# Design review: a minibinder against YjaB

The binder covers a surface of YjaB, a putative bacterial N-acetyltransferase, where helices, strands and loops come together. Aromatic and aliphatic side chains lie there among polar and charged ones. The binder is a helical chain of 65 residues.

Target sequence: MIRKFETRDTESIVDVWLSASKLAHPFLSDSFLKKETDNVRNLYLPNAETWVADVDGSVVGFIALLGNEVGGLFVDPHFHGRKLGKALVDQAVSLHGLIELEVFKHNKIGRKFYARYGFEKISEGYNDMSEQFVLRLRYSA

Starting binder sequence: MSEERFEELAARLNELTRRYREYRALRKVLGGDNEEVERMIAYLRREMRDTIWSLPAAFLWKGDQ

In silico complex, binder last:
């Protein structure tokens, strides 16, 4: 079930985000990631329009929107293959019609997902802050 | 990034988001045809995007499946 974020979901979202971030960025220190959980709680979630994937009372995924941009999309790896990522993106498309995001060029899983969903690459760039190449993707309903 | 610069960007994101929510609410009341409201929403979307990508955790927040 896709439903709107409620404050009680905060720690579940932090847990999903932290687990996924450790897998995606294994070279980042635990202290850096712990510091960033405070930013997720106190900066990113308060500013985002967030929708959660609730499976039998457990929050196992979320999509966070900043305007029409996907700020974050995370699904617990144990729940992959259940089309939860698609359901979360469907909610964003339903609300906004046109959505955009950036995905790291090295993120094979994310890029495969977005391509299968029907996103198109509209540009490629280098993000100086992260020191990563990024692709800017767009989907119009 | 310096602590001062981070606090400036965070405050800017908070303000942009607040204004964005107000204009989205106004659009809903007005039915989506007001040119000034649509122009402001588009502006606020761009500013929010640019601000979030200036924060040091943007690549973690942009984390993908």
């Amino acid at each position: 079930m896709i439903r709107k974020f409620e404050t009680r979901d905060t720690e579940s979202i932090v847990d999903v985000w932290l687990s996924a971030s450790k897998l995606a960025h294994p070279f980042l220190s635990d202290s850096f990631l712990k510091k960033e959980t405070d930013n997720v709680r106190n900066l990113y979630l308060p500013n985002a329009e967030t929708w959660v994937a609730d499976v039998d009372g457990s929050v196992v995924g979320f999509i966070a929107l900043l305007g029409n941009e996907v700020g974050g999309l995370f699904v617990d790896p144990h729940f992959h293959g259940r089309k939860l990522g698609k359901a979360l993106v469907d909610q964003a498309v339903s609300l906004h019609g046109l959505i955009e995001l950036e995905v790291f060029k090295h993120n094979k899983i994310g890029r495969k997902f977005y391509a299968r969903y029907g996103f198109e690459k509209i540009s490629e760039g280098y993000n100086d802050m992260s020191e990563q190449f990024v692709l800017r993707l767009r989907y119009s309903a | 990034m310096s602590e001062e610069r981070f606090e400036e960007l965070a405050a800017r994101l908070n303000e942009l988001t607040r204004r964005y929510r107000e204009y989205r609410a106004l659009r809903k009341v007005l039915g989506g045809d007001n040119e000034e409201v649509e122009r402001m929403i588009a502006y606020l979307r761009r500013e929010m995007r640019d601000t979030i990508w200036s924060l040091p955790a943007a690549f973690l927040w942009k984390g993908d499946q």

All structures and effects on binding are computed with a model, not measured. Each variant is compared with the baseline, the best design up to that point.

## Y to L at position 20

Changing Y to L at position 20, in the binder's first helix, lowers predicted affinity. Leucine keeps a hydrophobic side chain but gives up the ring and hydroxyl. Neither this variant nor the starting design is placed reliably on the target, so contacts cannot explain the result.

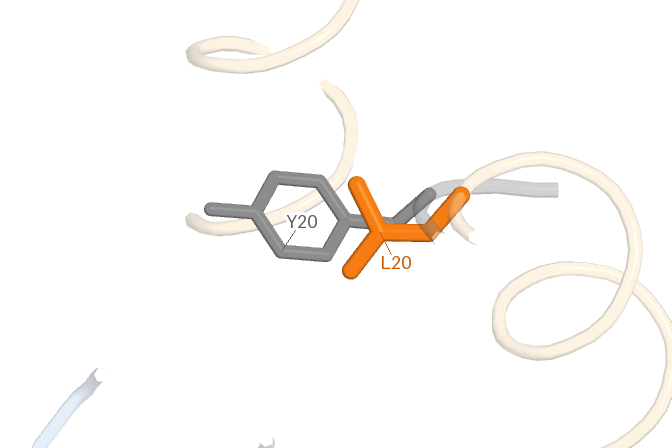
Y to L at position 20, with the old binder laid onto the new pose, the old side chain gray and the new one orange; target residues, blue in close-ups, are too distant to appear here. Dashes in these pictures mark polar contacts in a single prediction; only those that persist from model to model count as bonds in the text.

## Y to I at position 20

The variant with Y to I at position 20 also ranks worse, and its placement is equally uncertain. Both aliphatic replacements fall behind tyrosine, which suggests that its ring or hydroxyl is useful. The baseline keeps Y20.

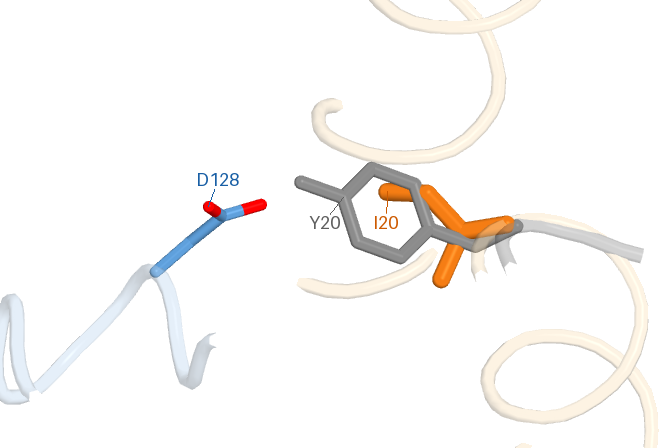
Y to I at position 20, with the old binder laid onto the new pose and target D128 drawn.

## R to Q at position 21

Predicted affinity falls with R to Q at position 21. This first-helix side chain stays polar but loses length and positive charge. Without a dependable pose for either design, the loss cannot be traced to a particular contact.

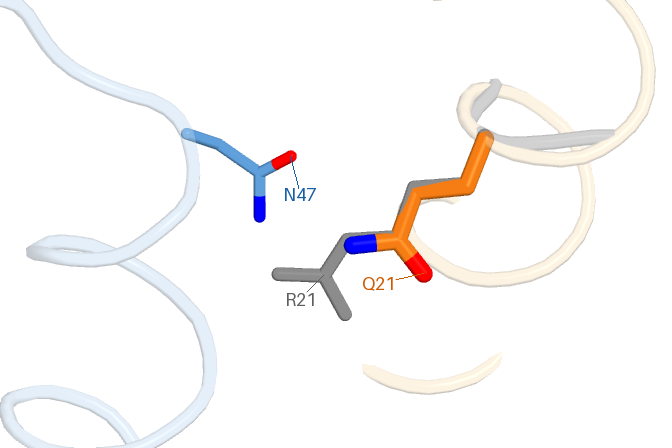
R to Q at position 21 near target N47, with the old binder overlaid on the new pose.

## M to L at position 1

M to L at position 1 ranks worse. The change swaps one hydrophobic residue for another in the binder's N-terminal loop. The binding mode remains unresolved and offers no explanation.

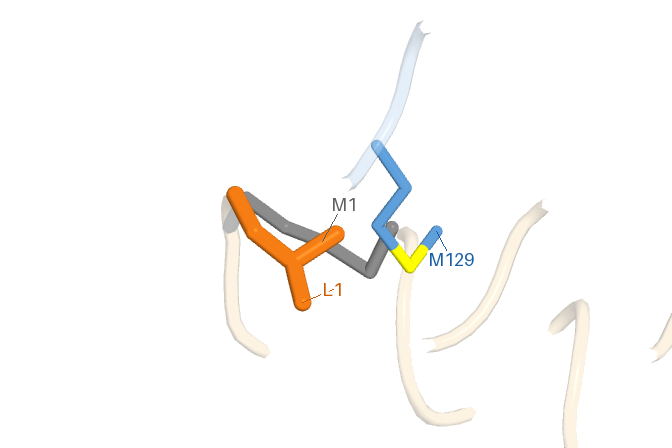
M to L at position 1, with the old binder superimposed on the new pose and target M129 shown.

## A to G at position 57

With A to G at position 57, predicted affinity rises sharply. The model now settles on a pose, in which G57, in the binder's third helix, just grazes target F32, E36 and Y44.

Glycine usually costs a helix some stability, and it has no side chain to pack. The likely benefit is room: even alanine's methyl group may keep this helix from seating against the target. G57 is carried forward in the new baseline.

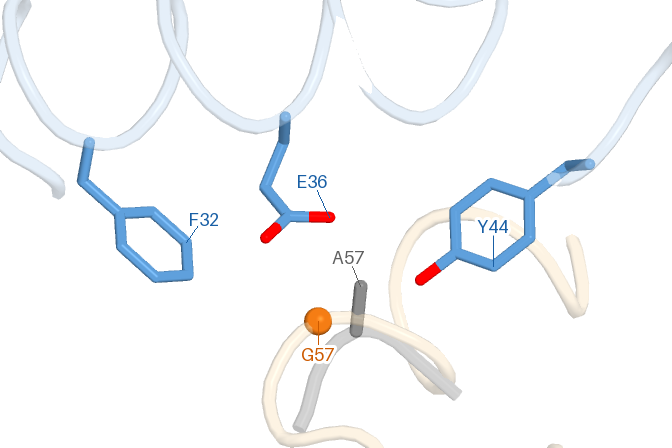
A to G at position 57, with target F32, E36 and Y44.

## D to P at position 64

D to P at position 64 leaves the ranking about the same. In the binder's C-terminal loop, aspartate lightly brushes target V103, F104 and N107, whereas proline rests against target A24. The exchange of contacts appears roughly even, and the baseline keeps D64.

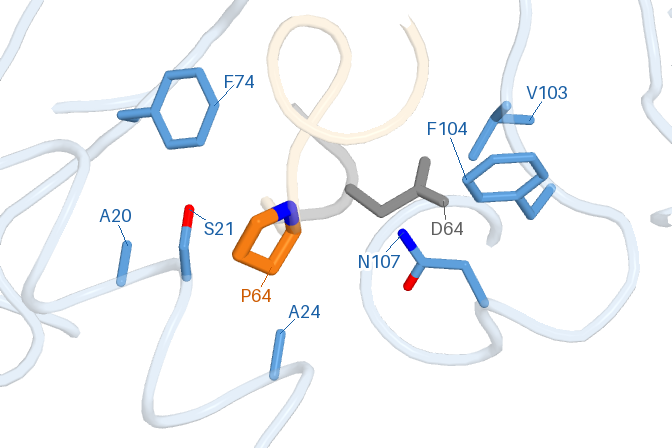
D to P at position 64, with target residues including A24, V103, F104 and N107.

## T to N at position 17

The variant carrying T to N at position 17 ranks far worse. From the binder's first helix, threonine both hydrogen-bonds to target N47 and packs against it. With asparagine, the binder no longer has a reliable placement. Asparagine can also form hydrogen bonds, so the site probably depends on threonine's shape and shorter reach.

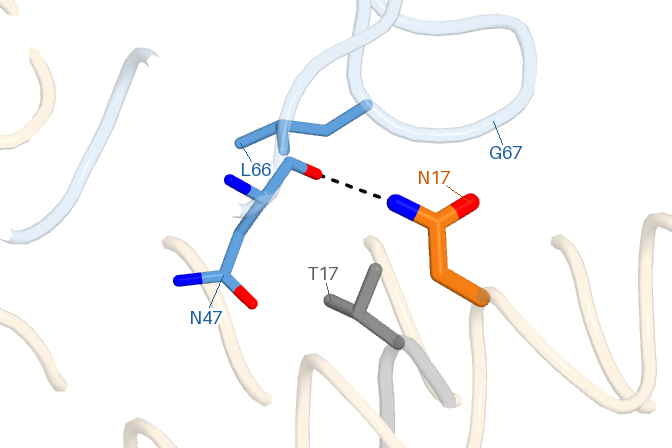
T to N at position 17, with target N47, L66 and G67.

## E to W at position 3

Changing E to W at position 3 lowers predicted affinity. Neither side chain, near the start of the binder's first helix, holds a consistent contact with the target. The large ring gains no packing partner, but the contacts do not explain the decline.

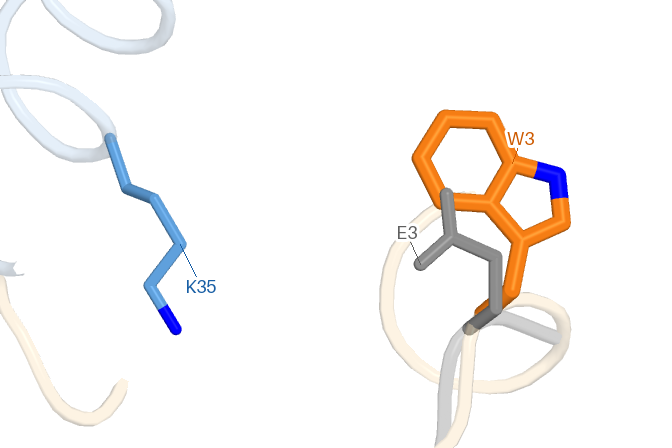
E to W at position 3, with target K35.

## N to H at position 14

Predicted affinity falls steeply with N to H at position 14. Binder N14 hydrogen-bonds to target N47, one helical turn from binder T17, and with histidine the whole pose becomes uncertain. The bulkier ring may be unable to reproduce the amide's bonding geometry. Together with the result at position 17, this suggests a closely fitted polar site around target N47.

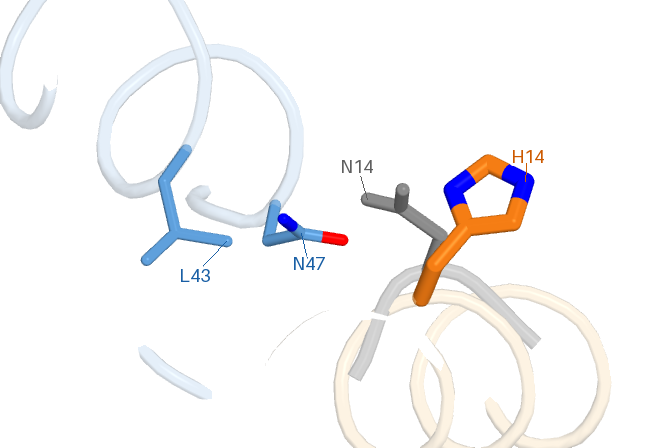
N to H at position 14, with target L43 and N47.

## I to F at position 52

I to F at position 52 ranks better. Both side chains reach from the binder's second helix to target Y44 and L66. Phenylalanine's broader face plausibly covers this aromatic and aliphatic patch more fully. Elsewhere, binder F59 gains packing against target M129, which may contribute. F52 joins G57 in the baseline.

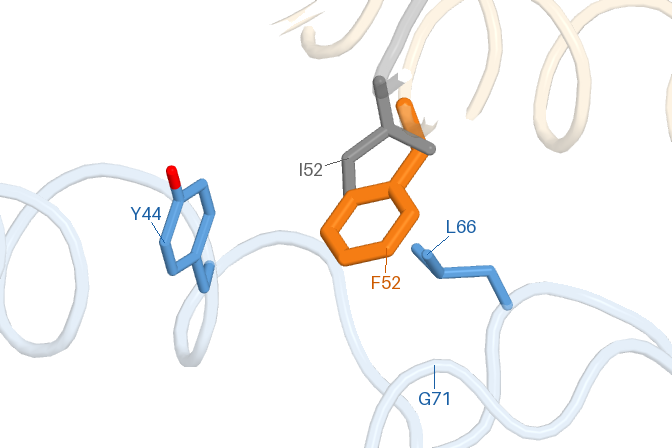
I to F at position 52, with target Y44, L66 and G71.

## R to N at position 49

With R to N at position 49, the design ranks worse. Arginine, in the binder's second helix, lies against target E69 and forms a salt bridge with target E100, though it also approaches the positive charge of target R136. Asparagine keeps the packing and adds a hydrogen bond to E69, but loses the salt bridge. That charge pair seems worth more than the new bond and any relief from repulsion.

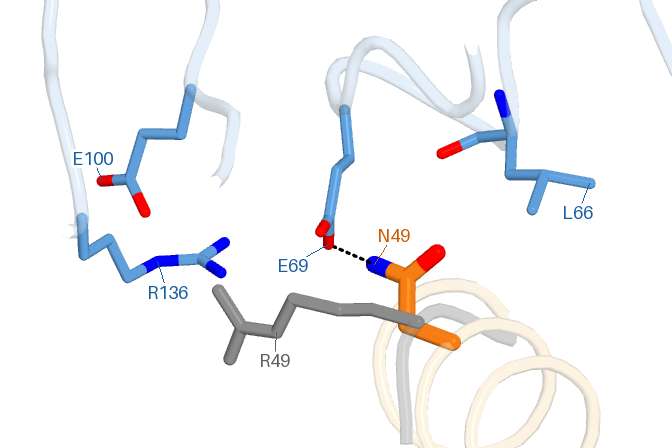
R to N at position 49, with target L66, E69, E100 and R136.

## D to P at position 64, alongside F52

On the baseline containing F52, D to P at position 64 raises predicted affinity greatly. Aspartate only skims target A24 and N107, while proline packs against A24 and makes a backbone hydrogen bond to N107.

Proline restricts the backbone and may hold the tail in a shape suited to that bond. The bond is absent from the earlier proline variant, where the ranking hardly moves. The two backgrounds differ only at binder position 52, so the benefit appears to depend on F52. P64 is carried forward.

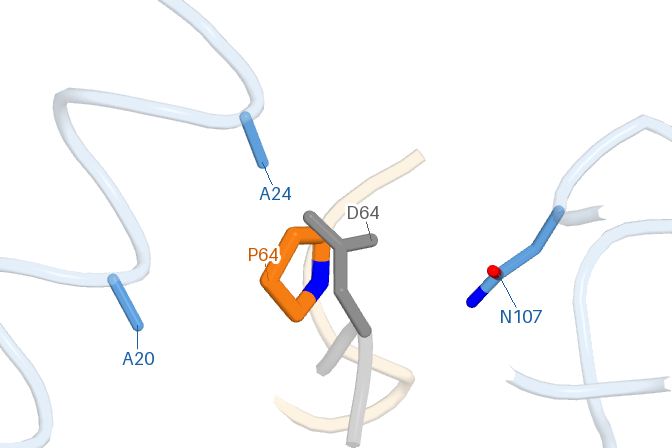
D to P at position 64, with target A20, A24 and N107.

## R to E at position 24

R to E at position 24 ranks far worse. This first-helix arginine makes only glancing contact with target H96, and glutamate finds no lasting partner.

Other contacts shift as well. Binder R49 moves its salt bridge from target E100 to E69, and binder W53 gains packing against target G71. Binder P56 loses target M129, and binder F59 loses target F32. The charge reversal may therefore act by disturbing how the whole binder sits, since the local contact seems too slight to explain the loss.

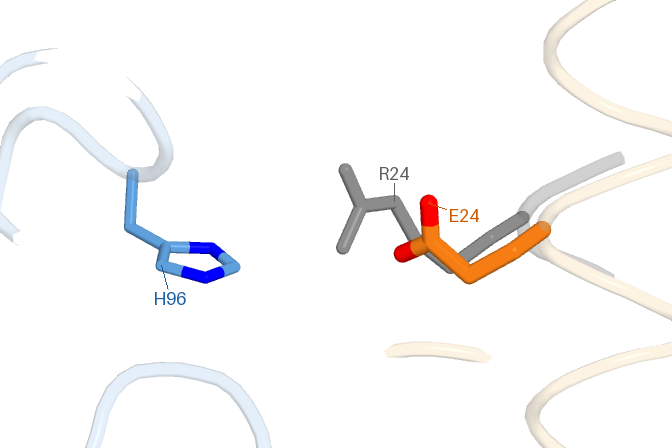
R to E at position 24, with target H96.

## L to D at position 60

A large fall in predicted affinity follows L to D at position 60. Leucine, in the binder's third helix, nestles against target W17, H25 and E36. Aspartate hydrogen-bonds to H25 and contacts both it and target F104, but leaves W17 and E36. Binder F59 also loses target H25 and F32, and binder P56 loses target M129.

A short, negative side chain probably suits neither the tryptophan ring nor the nearby glutamate, and the new hydrogen bond does not appear to repay the lost packing.

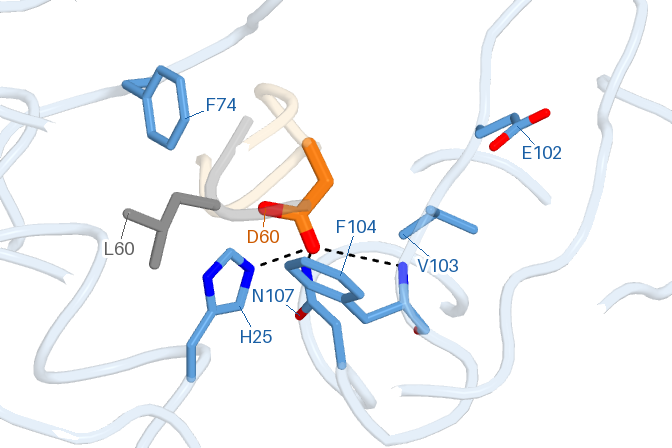
L to D at position 60, with the old binder laid onto the new pose and target residues including H25, E102 and F104.

## Q to S at position 65

The design ranks worse with Q to S at position 65. At the binder's C terminus, glutamine brushes target N107, while the shorter serine lies at the fringe of target L73, V75 and G110. Binder W53 also gains packing against target G71. These contacts give no clear reason for the decline.

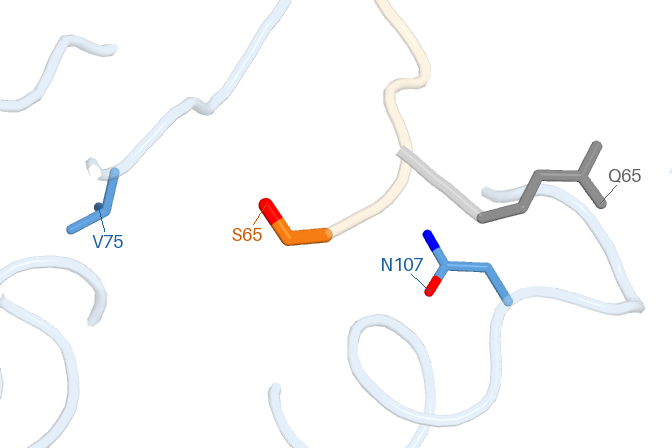
Q to S at position 65, with target V75 and N107.

## F to W at position 6

Predicted affinity falls with F to W at position 6. Phenylalanine, in the binder's first helix, lies against target N39. Tryptophan keeps that contact and also reaches target L43, while binder W53 gains target G71. The added contacts do not account for a loss, although the larger ring may fit less comfortably.

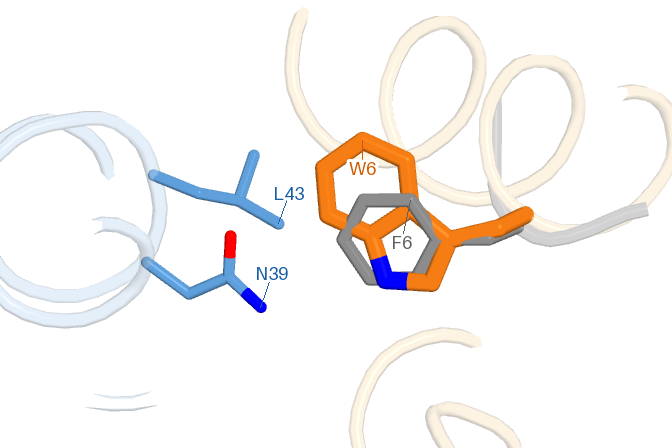
F to W at position 6, with target N39 and L43.

## The resulting design and what YjaB wants

The best design combines A to G at position 57, I to F at position 52 and D to P at position 64. It ranks far better than the start, and its interface is predicted with confidence.

Final binder sequence: MSEERFEELAARLNELTRRYREYRALRKVLGGDNEEVERMIAYLRREMRDTFWSLPGAFLWKGPQ

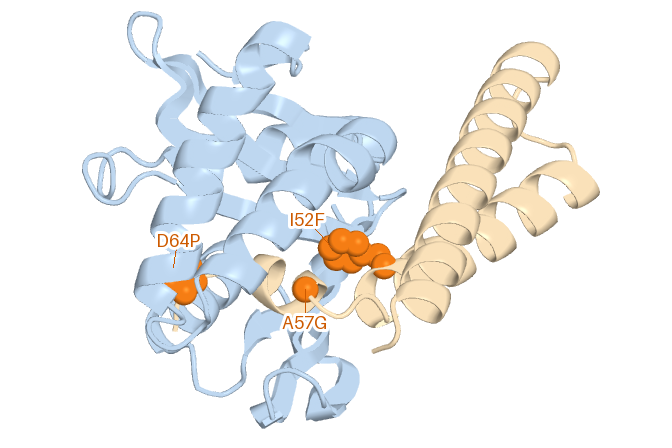
The whole final complex, with the target pale blue, the binder pale orange and the side chains that differ from the start as orange spheres.

The predictions favor hydrophobic packing from the binder's second and third helices: an aromatic ring at position 52 against target Y44, L66 and G71, leucine at 60 against target W17 and H25, and glycine at 57, where space seems tight. Binder F59 and W61 also pack broadly, and binder K62 pairs with target E102, though no variant tests these three.

Among polar contacts, the predictions favor binder N14 and T17 for hydrogen bonds to target N47, and binder R49 for its salt bridge with target E100. They also favor keeping binder Y20 and R21, which in the final model meet target G67 and the backbone of target P46, respectively. In the binder's tail, proline is preferred at 64 when F52 is present.

The changes to avoid, by these predictions, are negative charge at binder positions 24 or 60, reshaped side chains at 14 or 17, and tryptophan at 3 or 6.